# Editing a nanobody against a Rap1a immunity protein

The target was a Rap1a immunity protein domain-containing protein from Alphaproteobacteria.

Target sequence (possibly a single domain): MMKFNKSLFCMVLTLSAQGLQAQDSEGMKLTSDGRFPMVEELCGLVIGDAFAKLTMLKRQNGSPMSEVMADALDADKTFGLSGTMREMVIDAYERPRFSTKEHRERAVADFANEWMLSCYKAQR

Starting nanobody (both chains numbered sequentially): QVKLQESGGGLVQPGESLTLSCAVSVRISNIFEAGWYRQAPGKQREMVASIGGNGATEYLDSVKGRFTVSRDNTKNTVKLQMNSLKPEDTAIYYCNAIFVGGPRFQNYWGQGTQVTVSS

Folding the sequences together gives this model.
Amino acid sequence: MMKFNKSLFCMVLTLSAQGLQAQDSEGMKLTSDGRFPMVEELCGLVIGDAFAKLTMLKRQNGSPMSEVMADALDADKTFGLSGTMREMVIDAYERPRFSTKEHRERAVADFANEWMLSCYKAQR
Amino acid sequence: QVKLQESGGGLVQPGESLTLSCAVSVRISNIFEAGWYRQAPGKQREMVASIGGNGATEYLDSVKGRFTVSRDNTKNTVKLQMNSLKPEDTAIYYCNAIFVGGPRFQNYWGQGTQVTVSS
């Protein structure tokens, strides 16, 4: 389970909040030992809606990989994610960058769904 | 190719201790979460202990205070120290690890090691 930099975590969740309309970003809580209490919070909200969406959004917006990777490595270290963010950035930059808004939005959604699915399958 | 190999099982008397080890064929730093599950005959497999990348641990209620999971990055192993063993702990114990990379999350299981506590 993970401890989070609350500043970064809250910012990422706020940016993704349109997909989570019934949930306040301040309402997300870790267990007292730093673990997420439910698989849906880890896999759905953290991995899928926060990290994966943000990572692919940066890729599609043309952010330099070196900049995205630096943030990812810091998050891995800060939250003890065992290189999850590093691998997520690598995966994102292996994928095409699209020129139309529609295709960029689909790329973001598909990437998040693939990471979310992988997370749910691993947690069973 | 990731491989998990358990060792340390055996036959013991009630109240004795065992240490299970799981040798992991890849660097342990890529493990998102690792742990131990057990399955007694006719029962469903259940989580016994887990340890995350940040070192946070979780235990089945019936083993809390008796069992300790740990990681040894130097020896690339995950261990389960089992103290004050009881007949109800008799089961096949499986090492499990969730890796991140090639692609995304990957789940691997060991072959299992038998732990038998005399009744």

All structures and binding outcomes here were computed, and none was measured.

## Trial 1: F99K/G101P

F99K/G101P was predicted to impair binding severely relative to the template, the best design so far and at this point the starting nanobody. In the binder's CDR3 loop, F99 had made no lasting contact and G101 only grazed target E87. The variant found no reliable pose, which such sparse contacts did not explain.

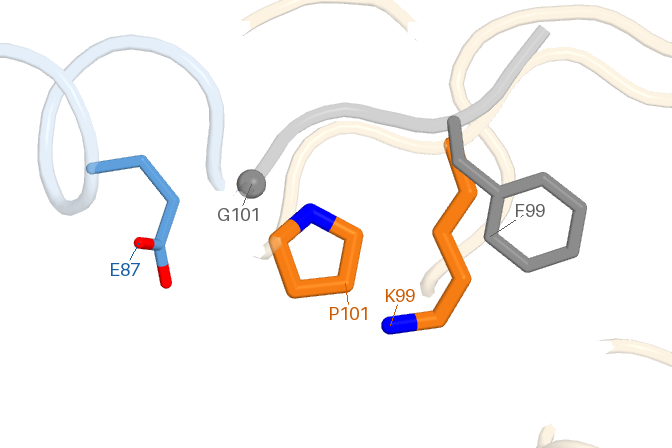
F99K/G101P near target E87, with old side chains gray, new ones orange and target residues blue. The close-ups each come from a single predicted structure, whose polar contacts are dashed; the text goes by what most predictions agree on, which may be fewer bonds.

## Trial 2: N30D/E58N/R104Y

By the model, N30D/E58N/R104Y was much less likely to bind. In CDR1, N30 had only brushed target S82, but E58 in CDR2 had formed a salt bridge with target R35, and R104 in CDR3 with target D91 and E114. Losing that charge pairing may have contributed to the absence of a dependable pose.

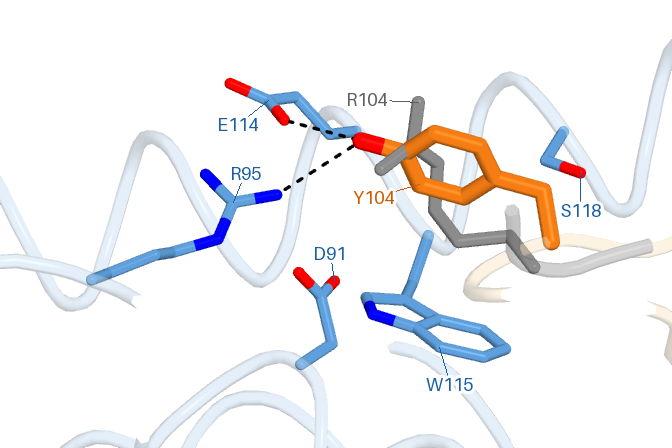
R104Y with target D91, R95, E114, W115 and S118.

## Trial 3: N54M/R104I

With N54M/R104I, the modelled interface deteriorated sharply, leaving no credible placement. N54 in CDR2 had hydrogen-bonded to target G80 backbone to backbone, which methionine could in principle also do. Isoleucine could not reproduce the salt bridges of binder R104, making that edit a plausible but unproven cause.

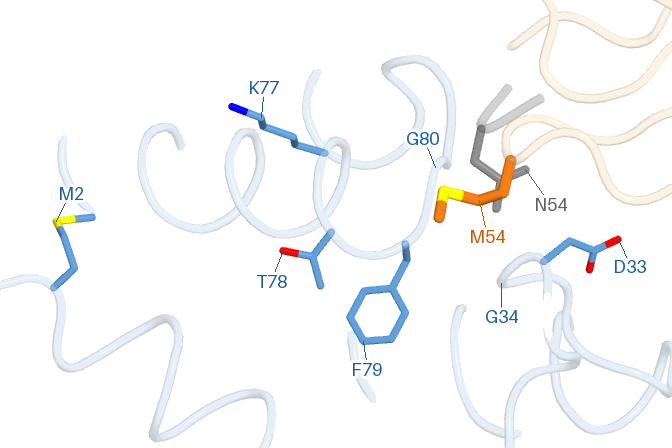
N54M with target D33, G34, F79 and G80.

## Trial 4: G52R/F105L

G52R/F105L was predicted to weaken binding greatly, and no convincing complex emerged. Binder F105 had packed against target I47, T84, W115, S118 and C119, a surface that the smaller leucine might fill poorly. Arginine at CDR2 position 52 also introduced a positive charge where glycine had skimmed target R35.

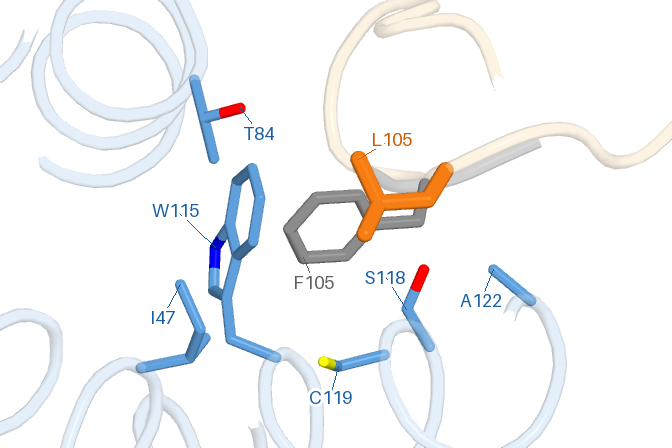
F105L with target I47, T84, W115, S118 and C119.

## Trial 5: F32Y/G52E

F32Y/G52E left predicted binding about unchanged. In CDR1, F32 had rested on target M2 and L42, whereas tyrosine lay against L81. Binder E52 gained a salt bridge with target R35, but the pose shifted, breaking the backbone hydrogen bonds from binder I31 to target S82 and binder N54 to target G80. Gains and losses apparently cancelled, and the template was kept.

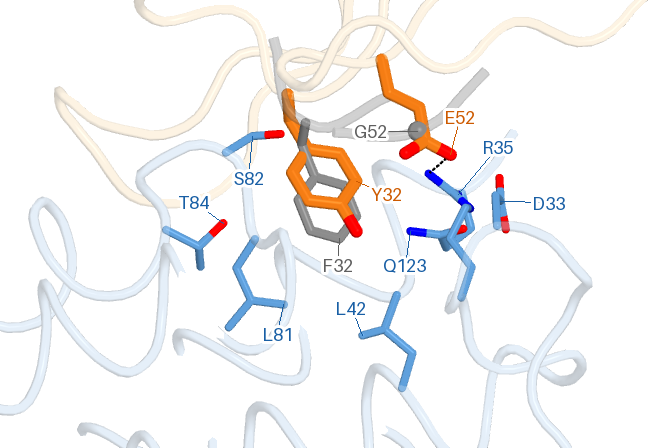
F32Y/G52E with target R35, L42, L81 and S82.

## Trial 6: S29D/G101R

The model rated S29D/G101R far less likely to bind. Binder S29 and G101 had lain at the fringes of target S82 and E87, respectively. Arginine might have paired with that glutamate, yet the variant could not be placed reliably. The old contacts offered no clear reason.

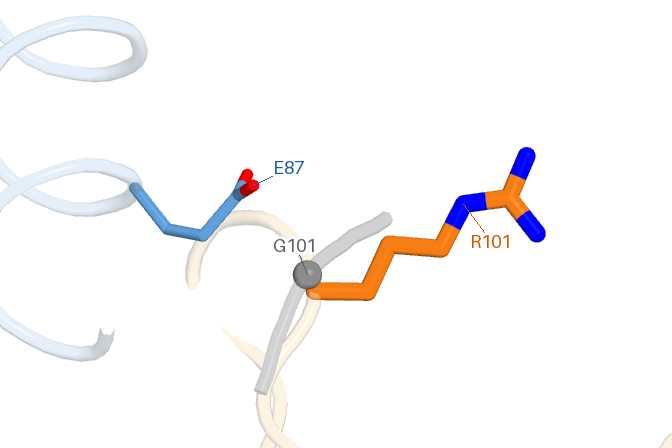
G101R beside target E87.

## Trial 7: F32S/V100Y

The modelled interface deteriorated badly after F32S/V100Y, with no settled pose. Serine removed the binder ring that had covered target M2 and L42. Tyrosine added bulk where V100 of CDR3 had fitted against target T84, E87 and W115. Either lost packing or crowding could have been responsible.

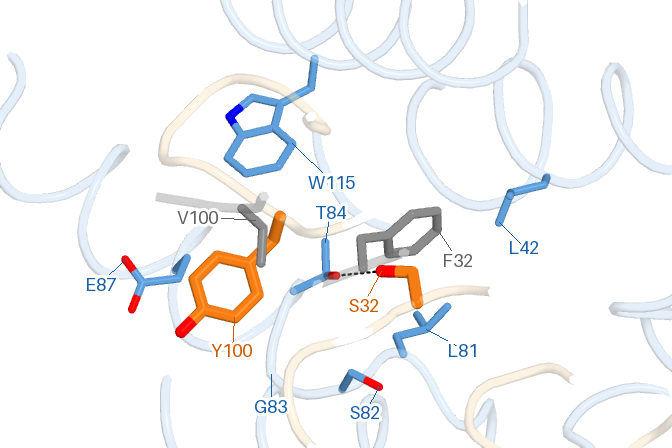
F32S/V100Y with target L42, T84, E87 and W115.

## Trial 8: F32S/G53L

F32S/G53L was predicted to impair binding heavily, giving no trustworthy complex. Binder position 32 again lost its aromatic ring, while leucine may have been hard to accommodate where G53 of CDR2 had passed close to target G80 and S82.

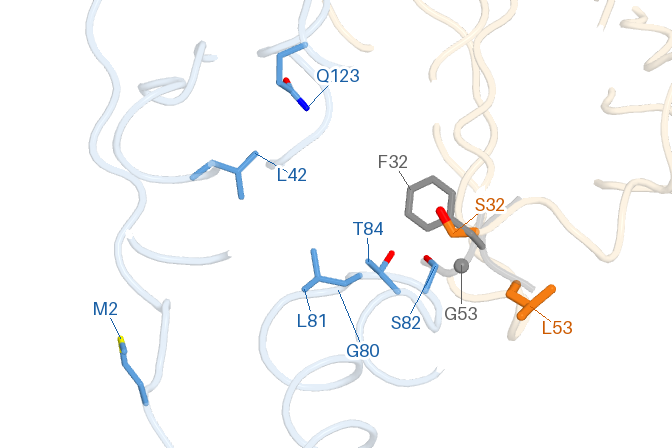
F32S/G53L with target M2, L42, G80 and S82.

## Trial 9: F32Q/N107F

F32Q/N107F made binding much less likely, by the model, and left the pose unresolved. Glutamine was a polar substitute for the hydrophobic packing of binder F32. In CDR3, N107 had hydrogen-bonded to the backbone of target A122, a bond that a phenylalanine side chain could not supply.

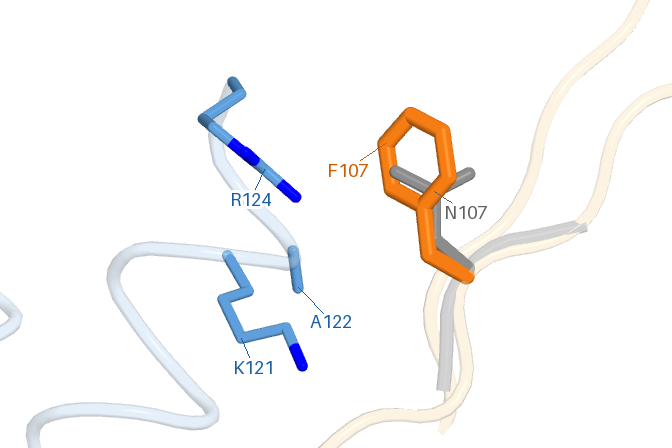
N107F, overlaid on the template's pose, with target K121, A122 and R124.

## Trial 10: F32Y/G101Y

For F32Y/G101Y, the modelled interface deteriorated drastically and no firm pose remained. Binder Y32, replacing the phenylalanine on target M2 and L42, had been tolerated alongside G52E. Suspicion therefore fell on the large ring at binder position 101, near target E87, although G52E might have compensated earlier.

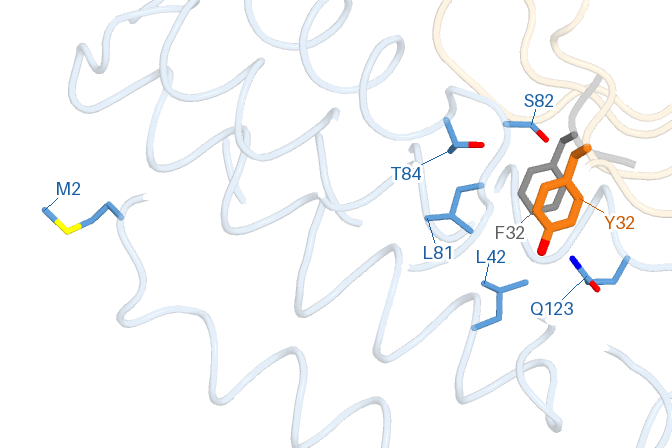
F32Y with target M2, L42, L81 and S82.

## Trial 11: N54S/E58A

N54S/E58A was predicted to improve binding and became the template. The pose shifted: binder S54 merely brushed target G80, where asparagine had made a backbone hydrogen bond, and binder A58 grazed target D33 and R35 without the former salt bridge. These losses did not explain the gain, though smaller side chains may have let CDR2 settle differently.

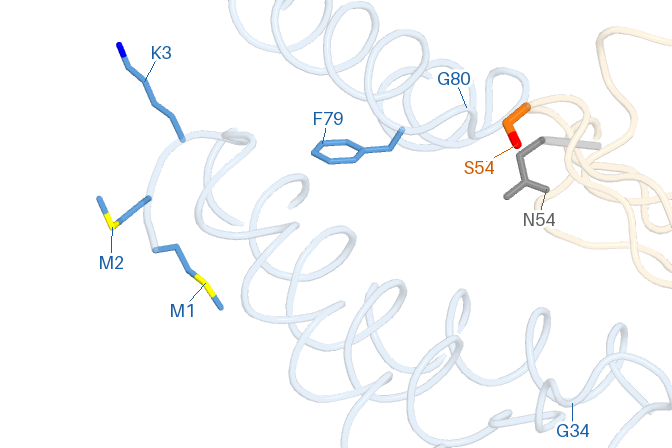
N54S with target G34, F79 and G80.

## Trial 12: G101D/N107D

By the model, G101D/N107D was far less likely to bind than the new template, and it had no reliable pose. Aspartate at binder position 101 risked repelling target E87. Binder N107 had packed on target A122 and hydrogen-bonded to its backbone, and aspartate, lacking the amide's donor group, might not have sustained that bond.

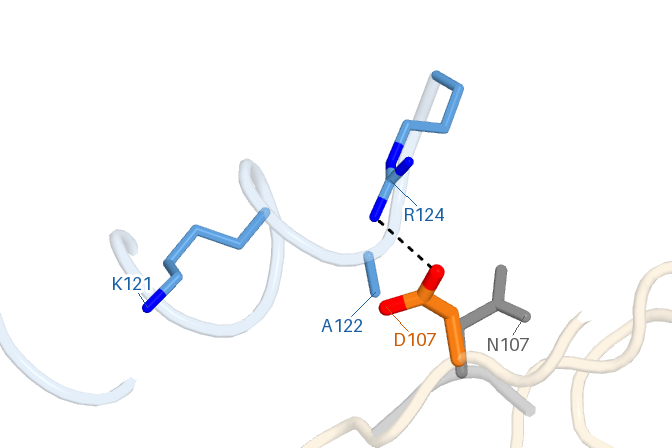
N107D with target K121, A122 and R124.

## Trial 13: V100R/R104N

V100R/R104N was predicted to impair binding profoundly. A long, charged side chain replaced the compact binder valine on target T84, E87 and W115, while asparagine gave up the salt bridges to target D91 and E114. Relocating the arginine within CDR3 yielded no credible complex.

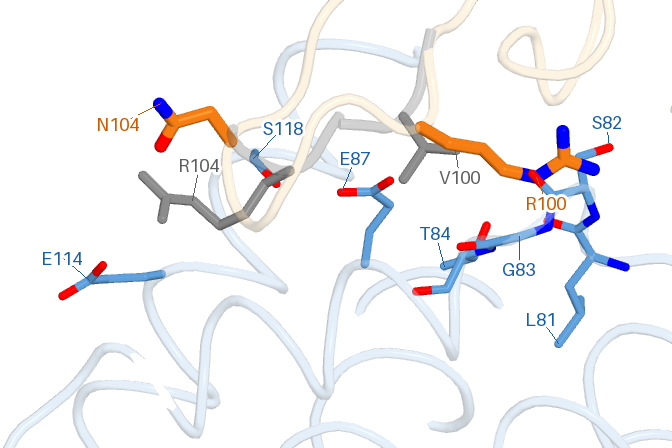
V100R/R104N, overlaid on the template's pose, with target T84, E87, E114 and S118.

## Trial 14: S29D/S54N

With S29D/S54N, the modelled interface was about as good as before, and the template stayed. Binder D29 lost serine's faint contact with target S82, while the restored N54 packed against target G80. This suggested that E58A had mattered more in trial 11, and G101R in trial 6, although neither was tested alone.

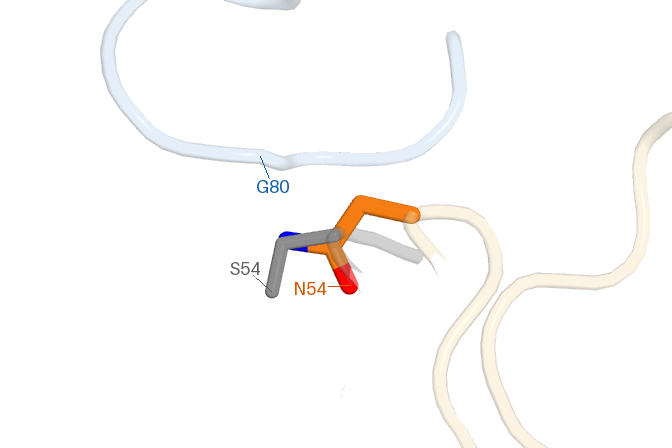
S54N beside target G80.

## Trial 15: E33Q/G52L

The modelled interface improved with E33Q/G52L, and both edits were carried forward. In CDR1, E33 had by now only marginal contact with target R35, whereas glutamine hydrogen-bonded to target Q123. Binder L52 packed against target F36, which glycine had not reached.

As the pose shifted, binder F32 met target I47 and framework M47 met target L30 and F36, while binder N107 stopped packing on target A122. The added hydrophobic contact and the new hydrogen bond could both have helped.

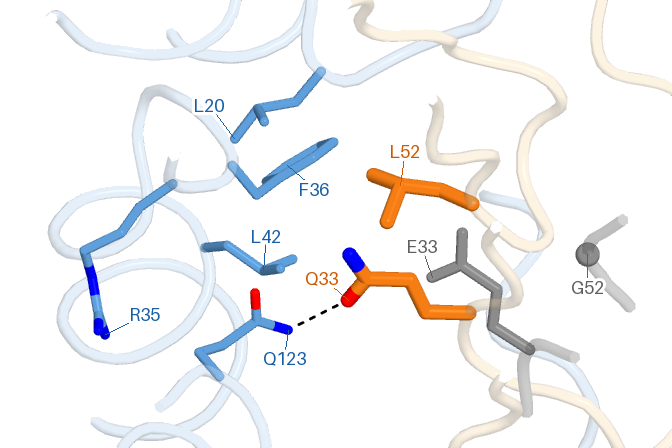
E33Q/G52L with target R35, F36, L42 and Q123.

## Trial 16: S54N/A58E/G101P

S54N/A58E/G101P was less likely to bind, by the model. In this template, binder S54 had hydrogen-bonded to the backbones of target L20 and G80 and packed on Q21. Asparagine only skirted target T31, F79 and G80. Binder A58 had nestled against target M28, F36 and P37, but glutamate retained only F36. Binder P101, like glycine, just grazed target E87.

Elsewhere, binder A56 exchanged target L20 for F36, binder F32 and L52 gained packing, and binder M47 lost it. Small residues at 54 and 58 seemed to suit this pose better.

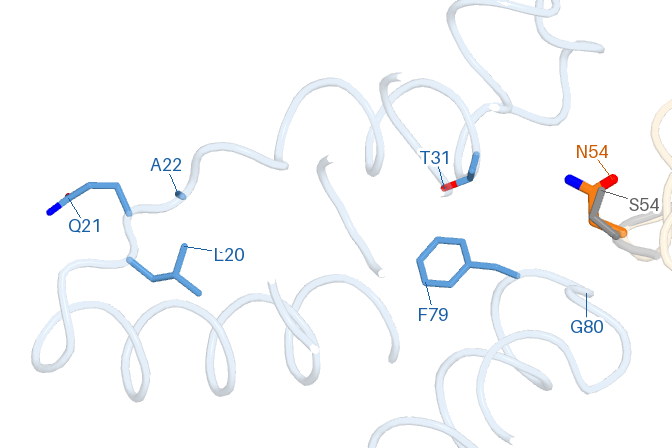
S54N with target L20, Q21, T31, F79 and G80.

## Trial 17: Y59I/F105Q

Y59I/F105Q was predicted to impair binding severely, leaving no dependable pose. Y59 in CDR2 had lain against target G27 and formed backbone hydrogen bonds with M28 and L30, an arrangement that branched isoleucine might have disturbed. Glutamine removed the binder ring from the largely hydrophobic patch around target I47, W115 and C119.

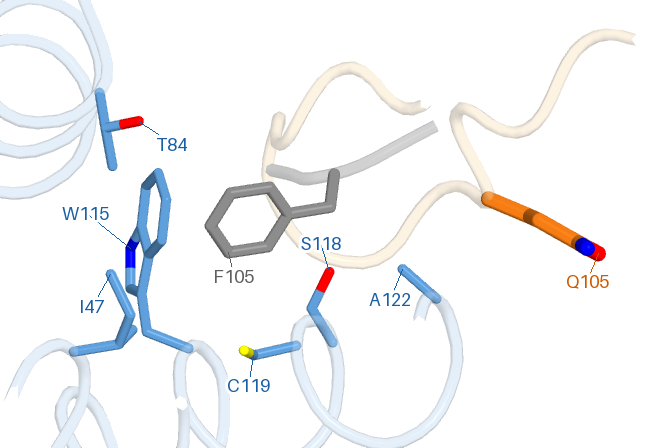
F105Q, overlaid on the template's pose, with target I47, W115, S118 and C119.

## Trial 18: F99K/G101T/N107H

F99K/G101T/N107H was more likely to bind, by the model, and became the template. Binder H107 kept the hydrogen bond to the backbone of target A122 and added packing against that residue. Binder K99 made no persistent contact, and T101 still only skimmed target E87.

Nearby, binder G102 gained a backbone hydrogen bond to target E87, and binder P103 packed on target E114 and W115. Packing was lost between binder F32, M47 and I98 and target I47, F36 and A122, respectively. CDR3 may have seated more favorably, but no single edit could be credited.

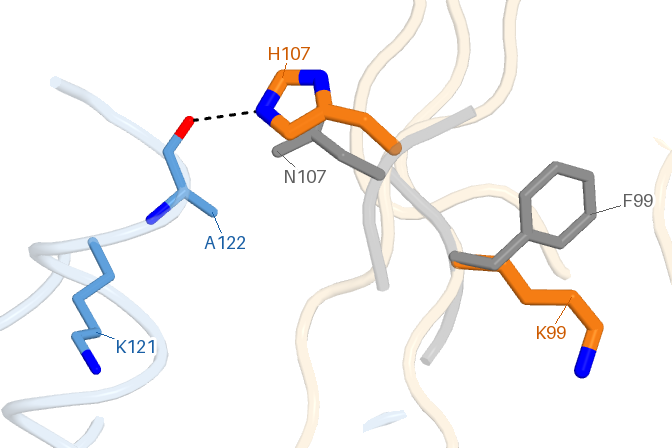
F99K/N107H with target K121 and A122.

## The design carrying E33Q/G52L/N54S/E58A/F99K/G101T/N107H

This was the best design overall, with a confidently modelled interface and far better predicted binding than the start.

Final sequence: QVKLQESGGGLVQPGESLTLSCAVSVRISNIFQAGWYRQAPGKQREMVASILGSGATAYLDSVKGRFTVSRDNTKNTVKLQMNSLKPEDTAIYYCNAIKVTGPRFQHYWGQGTQVTVSS

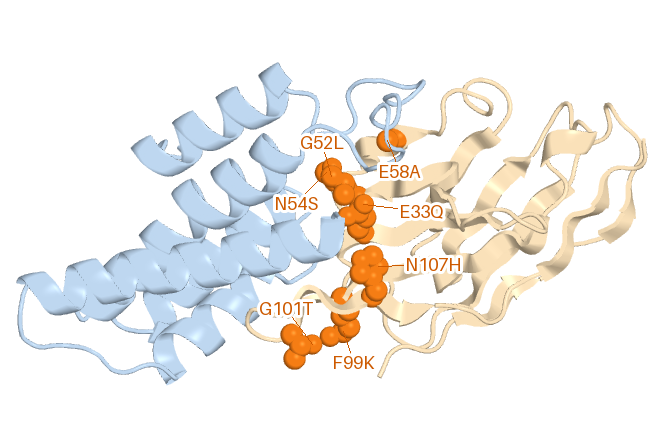
The final complex, with the target pale blue, the binder pale orange and the changed side chains as orange spheres.

## What the predictions favored for this target

On the target's helices, the predictions favored an aromatic binder F105 against I47, W115 and C119, and a compact V100 against T84, E87 and W115. They also favored a hydrogen-bond donor at binder position 107 for the backbone of target A122, neutral Q33 for target Q123, and a ring at binder position 32 near target L42.

Along the target's loops, they favored hydrophobic binder L52 on F36 and L42, small polar S54 by L20 and G80, and small A58 against M28, F36 and P37. Binder T57 and Y59 paired with the target backbone, while framework D61 and K64 formed salt bridges with target K29 and E26. The original salt bridges to target R35 appeared dispensable.

The predictions argued against replacing binder F105, enlarging V100, making position 32 non-aromatic, or putting arginine, tyrosine or aspartate at 101. Every variant lacking binder R104 also fared poorly, although that residue was not among the final design's main contacts. Because edits always came in combination, these preferences remained inferences about individual positions.